Engineer: The target is a bacterial response regulatory domain-containing protein: MKKKFNILIVDDDPQIHKIIGKMLPMETYTVRSSFSGPEALLNIEKEKPDLVILDIMMPKVSGIEVCNKIKGNQATSDIMVLILSAKDAQEDRIEGLAHGADDYIAKPFHMRHLIRKIEHMLQNKNSMTVSQ

The starting nanobody, numbered sequentially along its chain, is: QVQLQESGGGLVQAGGSLRLSCVASGRIFDDYLNVWFRQAPGKERKFVAAILDDSTKYAESVKGRFTISRDNAKNTVHLQMNSLKPEDTAVYYCHSKSMPSGRHYWGKGTQVTVSS

Co-folded model of the target and the binder:
Amino acid sequence: MKKKFNILIVDDDPQIHKIIGKMLPMETYTVRSSFSGPEALLNIEKEKPDLVILDIMMPKVSGIEVCNKIKGNQATSDIMVLILSAKDAQEDRIEGLAHGADDYIAKPFHMRHLIRKIEHMLQNKNSMTVSQ
Amino acid sequence: QVQLQESGGGLVQAGGSLRLSCVASGRIFDDYLNVWFRQAPGKERKFVAAILDDSTKYAESVKGRFTISRDNAKNTVHLQMNSLKPEDTAVYYCHSKSMPSGRHYWGKGTQVTVSS
């Protein structure tokens, strides 16, 4: 049996967690939820995920700030960060990518595209496991 | 292998302008994320501006004063800096990320000093 990939969903909207959680295959993924930036950082510290799906438009602590903290810490900088953003949030998306986010997907999203994104990112993680 | 070299820094009076250039030794494609960062003495490196395809993002502190652009034919990224202020004083770094491969490339930085 192969080890499951650990996915942390970070979004203040509970519906996003339900949608993504139902669609990710339980045979392949362990899915955890955080509903705020501070909660996400604590959960990452307790158990390091392989990939974080991160909404950039959260109250108080933005997803860009969360991404910055993940990528700025050597212990967590290898976590893959997938930005989840509204269609019209192009500037925030670019800023997240500039701060080290690995890729993005726009809301609303097709679940096949989300799954394909995650698979590709986890393949790239294996190819880039040694920091340059 | 991509190597980045910044140029165009220097000493300028407040209110003046500078144009930074970042020349790549390898090819830069539309699907590269190109970023300018800056680092003032004793401070963390901070985001200034980014360009991916035709989309751009600026730090609030430079919005309306700085313009990032890319010339793929010349493998060059520019940062036009207008209405410079003493608080813009920093080492400015060019950064490129290949979105397909995820590889990152950094320049060595160029000093910008704005006197009052």

Analyst: All structures and binding effects here are computed by a model, not measured.

Engineer: What happens with proline in place of the binder's Leu33 in CDR1 and histidine in place of Gly102 in CDR3?

Analyst: Computed binding goes down. Leu33 rests against target Leu97 and Ala98, and proline might disturb that hydrophobic contact, but the variant has no reliable pose to inspect.

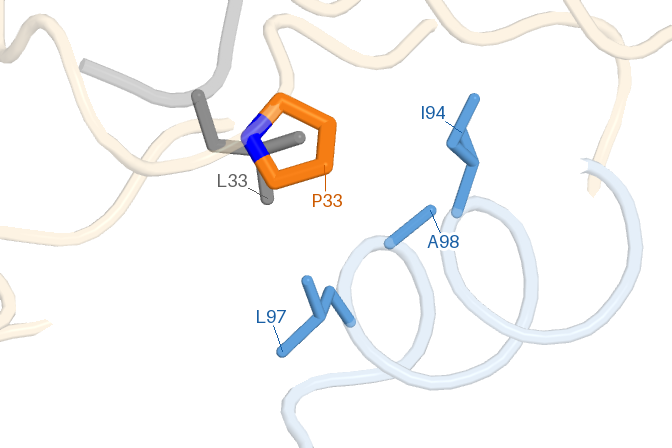
Proline (orange) in place of Leu33 (gray), with target Leu97 and Ala98 (blue). These views use one predicted model apiece and draw its polar contacts as dashes; the text follows the consensus of the predictions, so the two can differ.

Engineer: And methionine in place of Leu33, with leucine in place of Met99 in CDR3?

Analyst: The calculation disfavors the pair. Both original residues touch target Leu97, so shape may matter as well as hydrophobicity, though the new pose is uncertain.

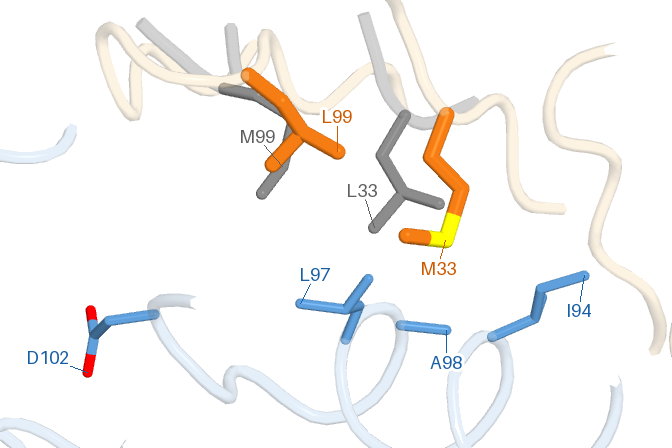
Substitutions to Met33 and Leu99, with target Leu97 and Ala98.

Engineer: In CDR2, what about proline in place of Thr56 and arginine in place of Lys57?

Analyst: Computed binding drops, leaving the start as the running best. Thr56 only grazes the target, while Lys57 forms salt bridges with target Asp92 and Glu95. Arginine keeps the charge, so proline may be distorting the backbone, but no dependable pose confirms it.

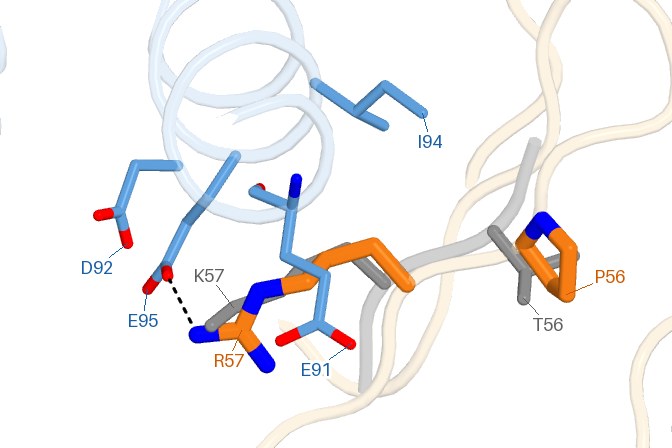
Substitutions to Pro56 and Arg57, with target Asp92 and Glu95.

Engineer: What about aspartate in place of Ser98 and tyrosine in place of Gly102, both in CDR3?

Analyst: Computed binding goes up sharply, making this the running best. Glycine only brushes target Met128, whereas tyrosine lies against target Met80, Asp102, Asp103, His120, Met121 and Asn124 and hydrogen-bonds to Asp103. Binder Met99 and Pro100 also gain contacts. Position 98 makes no lasting contact either way, so the likely contributor is tyrosine, whose ring and hydroxyl suit this partly polar patch.

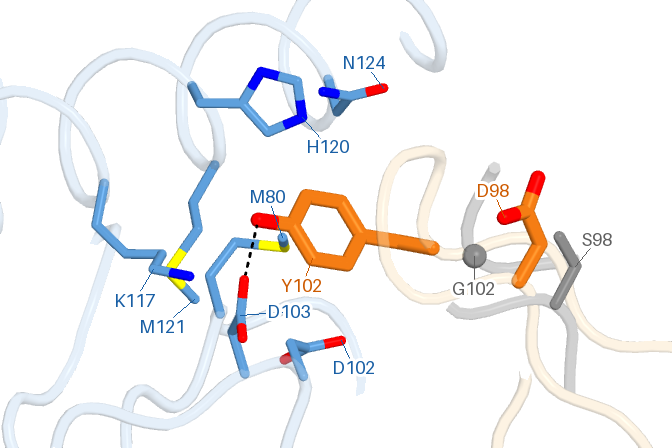
Substitutions to Asp98 and Tyr102, with target Met80, Asp103 and His120.

Engineer: Building on that, phenylalanine in place of Ala50 in CDR2 and histidine in place of Pro100?

Analyst: They are strongly disfavored. Ala50 sits near target Ile94 and Ala98, and Pro100's backbone hydrogen-bonds to target His120. Crowding or a changed loop shape is plausible, but the variant cannot be placed reliably.

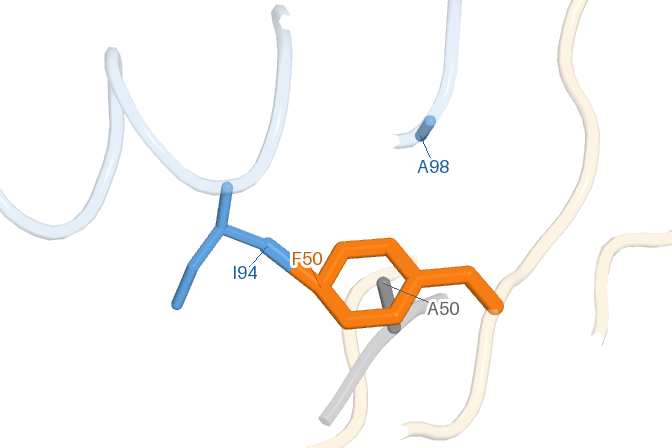
Phenylalanine in place of Ala50, with target Ile94 and Ala98.

Engineer: Glutamate in place of Leu33, with arginine in place of Lys97 in CDR3?

Analyst: Computed binding falls steeply, and the pose is unresolved. Glutamate would put a charge beside hydrophobic target Leu97, while arginine might upset Lys97's hydrogen bonds to the target backbone at Ala101 and Asp102.

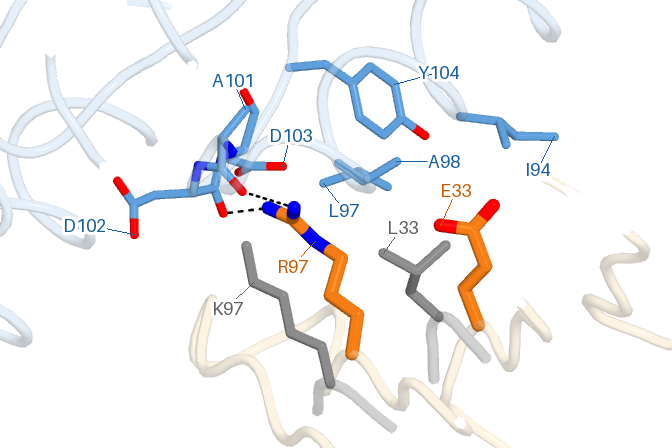
Substitutions to Glu33 and Arg97, with target Leu97, Ala101 and Asp102.

Engineer: How about tryptophan in place of Val35 in CDR1 and threonine in place of Ser55 in CDR2?

Analyst: The calculation heavily disfavors them. Tryptophan still touches target Ala98, and threonine keeps the hydrogen bond to target Gln90 while adding contact with Ile94. However, binder Lys57 loses target Glu91 and binder Tyr102 loses target Met80, suggesting that the added bulk shifts the interface.

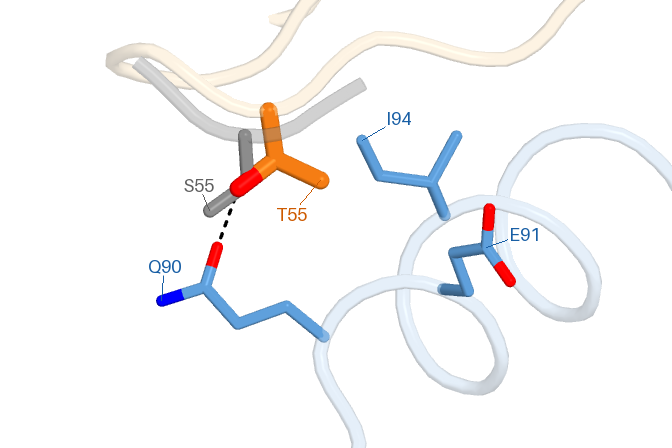
Threonine in place of Ser55, with target Gln90 and Ile94.

Engineer: Asparagine in place of Leu52 in CDR2, and arginine in place of Tyr102?

Analyst: Computed binding goes far down. No trustworthy pose emerges, but removing leucine's hydrophobic contact with target Ile94 and tyrosine's ring could both hurt.

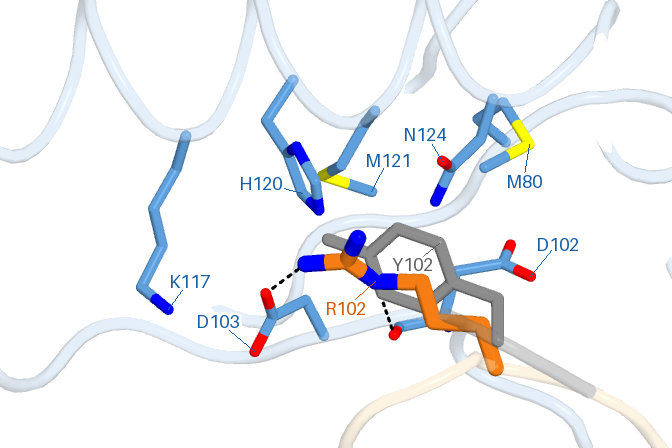
Arginine in place of Tyr102, with target Asp103 and His120.

Engineer: What about glycine in place of Ser55 and lysine in place of Tyr102?

Analyst: That variant is disfavored. Glycine gives up the hydrogen bond to target Gln90. Lysine touches target Asp102 and bonds to its backbone but misses the rest of tyrosine's patch, so positive charge seems a poor replacement for the ring.

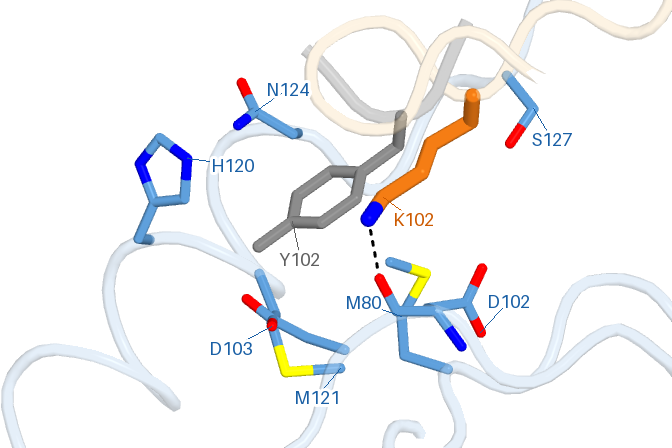
Lysine in place of Tyr102, with target Asp102 and Asp103.

Engineer: And alanine in place of Lys57, with leucine in place of Tyr102?

Analyst: Computed binding declines. Alanine loses the salt bridge to target Glu95, and leucine reaches only target Asn124. New contacts, from binder Phe47 to target Glu95 and binder Lys63 to target Glu91, apparently cannot compensate.

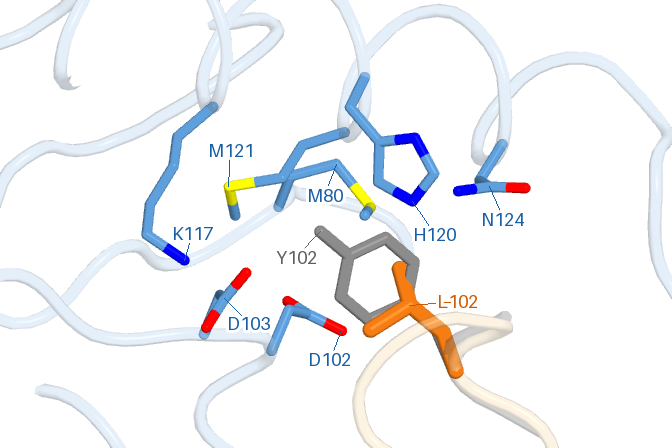
Leucine in place of Tyr102, with target His120 and Asn124.

Engineer: Glutamate in place of both Leu33 and Tyr102?

Analyst: This is strongly disfavored. The placement is uncertain, but negative charges probably suit neither the target's hydrophobic Leu97 nor its acidic Asp102 and Asp103.

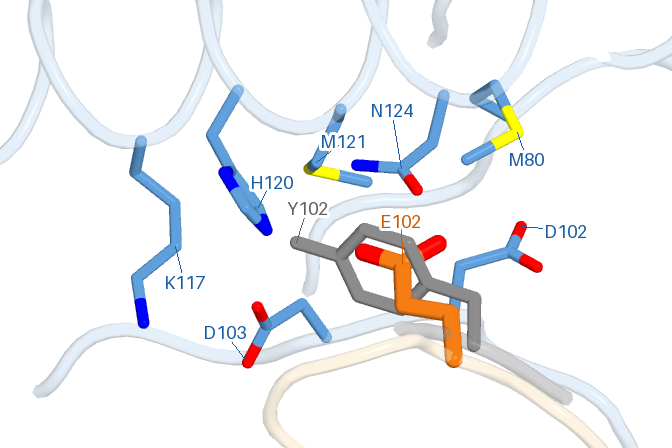
Glutamate in place of Tyr102, overlaid on the earlier pose, with target Asp102 and Asp103.

Engineer: What about glycine in place of Ser55 and threonine in place of Ser101 in CDR3?

Analyst: Computed binding goes up, and both substitutions join the running best. Glycine loses the bond to target Gln90, while threonine skims target Asn124, as serine does, and also Met128. These contacts do not explain the gain.

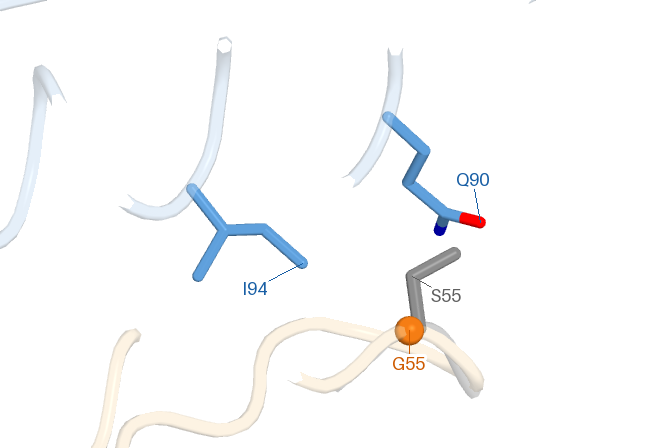
Glycine in place of Ser55, with target Gln90 and Ile94.

Engineer: Arginine in place of Lys57, and serine in place of Tyr102?

Analyst: There is a large drop in computed binding. Arginine adds salt bridges to target Glu91 and Asp92, but serine hardly reaches target Asn124. Losing the ring's broad contact probably outweighs the extra charge pairing.

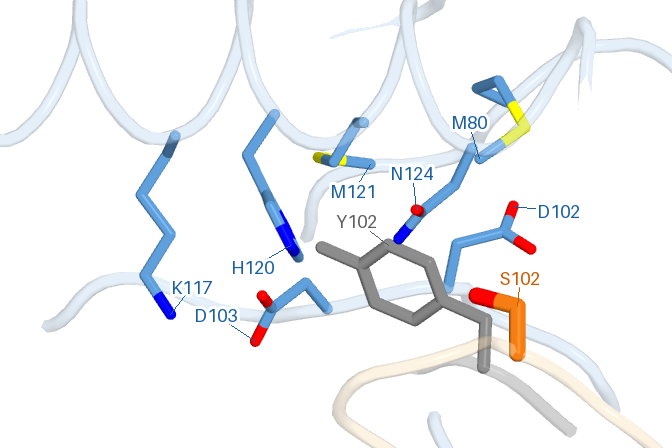
Serine in place of Tyr102, with target Asp103 and Asn124.

Engineer: How about leucine in place of Pro100 and glycine in place of Tyr102?

Analyst: The calculation disfavors them by a wide margin. Leucine keeps the backbone bond to target His120, but glycine vacates tyrosine's patch, and binder Lys97 no longer nestles against target Asp102. The missing ring is again the likelier cause.

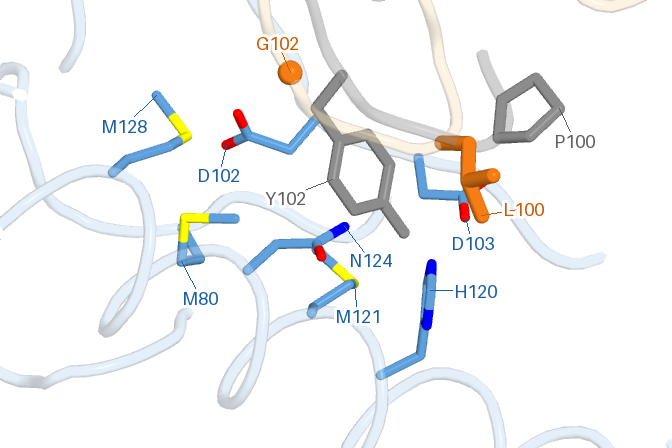
Substitutions to Leu100 and Gly102, with target His120 and Met128.

Engineer: Tyrosine in place of both Lys57 and Lys97?

Analyst: Computed binding goes down. Tyr57 trades the salt bridge with target Glu95 for a hydrogen bond and loses Glu91. Tyr97 bonds to the target backbone at Asp102 but no longer at Ala101. Positive side chains may suit these acidic surroundings better.

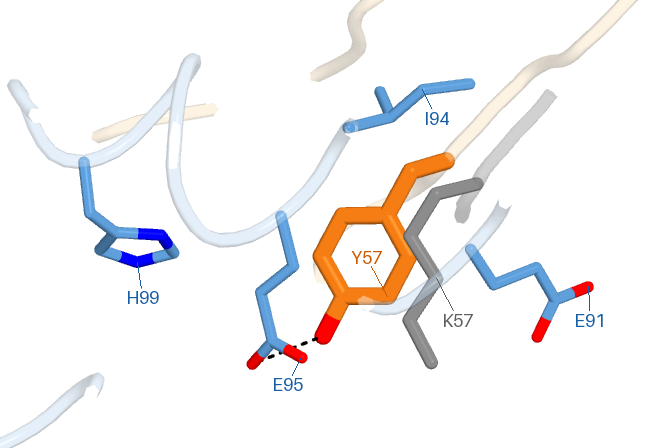
Tyrosine in place of Lys57, with target Glu91 and Glu95.

Engineer: And histidine in place of Val35, with methionine in place of Leu52?

Analyst: The pair is heavily disfavored. Valine and leucine meet target Ala98 and Ile94 respectively. A polar ring and a longer chain may fit that hydrophobic surface badly, though the pose is too uncertain to tell.

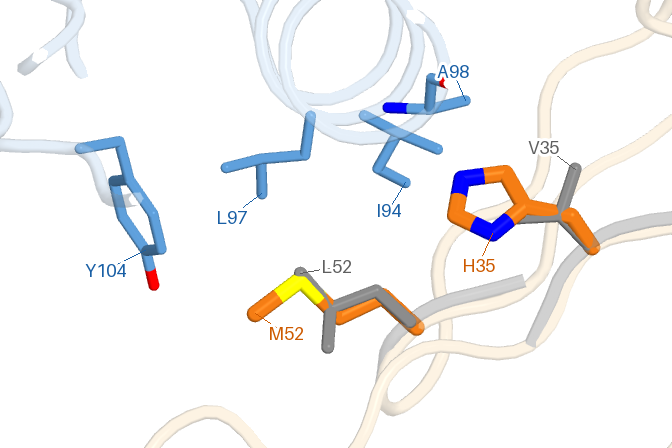
Substitutions to His35 and Met52, overlaid on the earlier pose, with target Ile94 and Ala98.

Engineer: What about glutamate in place of Asp53 in CDR2 and arginine in place of His104 in CDR3?

Analyst: The calculation favors this variant, which becomes the running best. Histidine only grazes target Val130 and Ser131, whereas arginine lies against target Gly100 and hydrogen-bonds to the backbone of Leu97, Gly100 and Ala101. Binder Met99 gains target Tyr104, while binder Lys97 loses its bond to target Ala101. Position 53 makes no stable contact either way, so arginine, well suited to exposed carbonyls at a helix end, probably drives the gain.

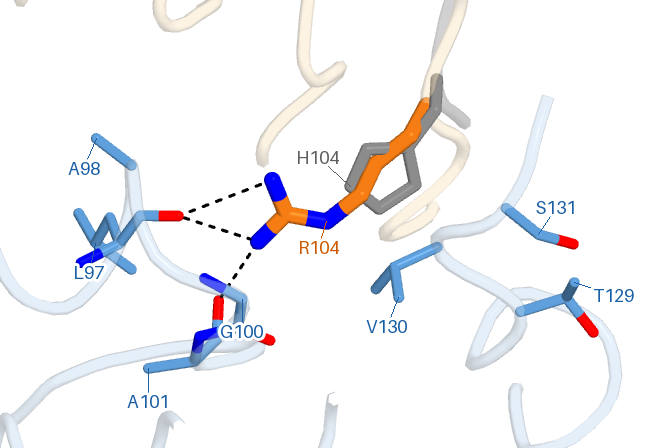
Arginine in place of His104, with target Leu97, Gly100 and Ala101.

Engineer: Which design is best overall?

Analyst: The one carrying Glu53, Gly55, Asp98, Thr101, Tyr102 and Arg104, with a confidently modelled interface and computed binding far above the start: QVQLQESGGGLVQAGGSLRLSCVASGRIFDDYLNVWFRQAPGKERKFVAAILEDGTKYAESVKGRFTISRDNAKNTVHLQMNSLKPEDTAVYYCHSKDMPTYRRYWGKGTQVTVSS

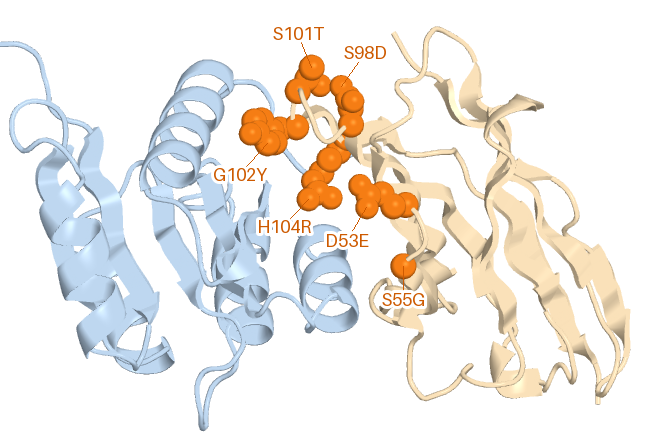
The final complex, with the target pale blue, the binder pale orange and substituted side chains as orange spheres.

Engineer: So what does this target want from a binder?

Analyst: The predictions favor tyrosine at binder position 102, spanning the target patch around Met80, Asp103 and His120, and arginine at 104, donating hydrogen bonds to the target backbone. The binder's hydrophobic Leu33, Val35, Leu52, Met99 and framework Phe47 cover the target helix around Ile94, Leu97 and Ala98. Binder Lys57 supplies positive charge for target Glu91 and Glu95, while binder Lys97 and the Pro100 backbone add hydrogen bonds.

Because the substitutions come in pairs, individual blame is an inference. Still, the predictions argue against replacing Tyr102, removing the positive charges at binder positions 57 and 97, putting proline or an acid at 33, or crowding 35 and 50 with rings.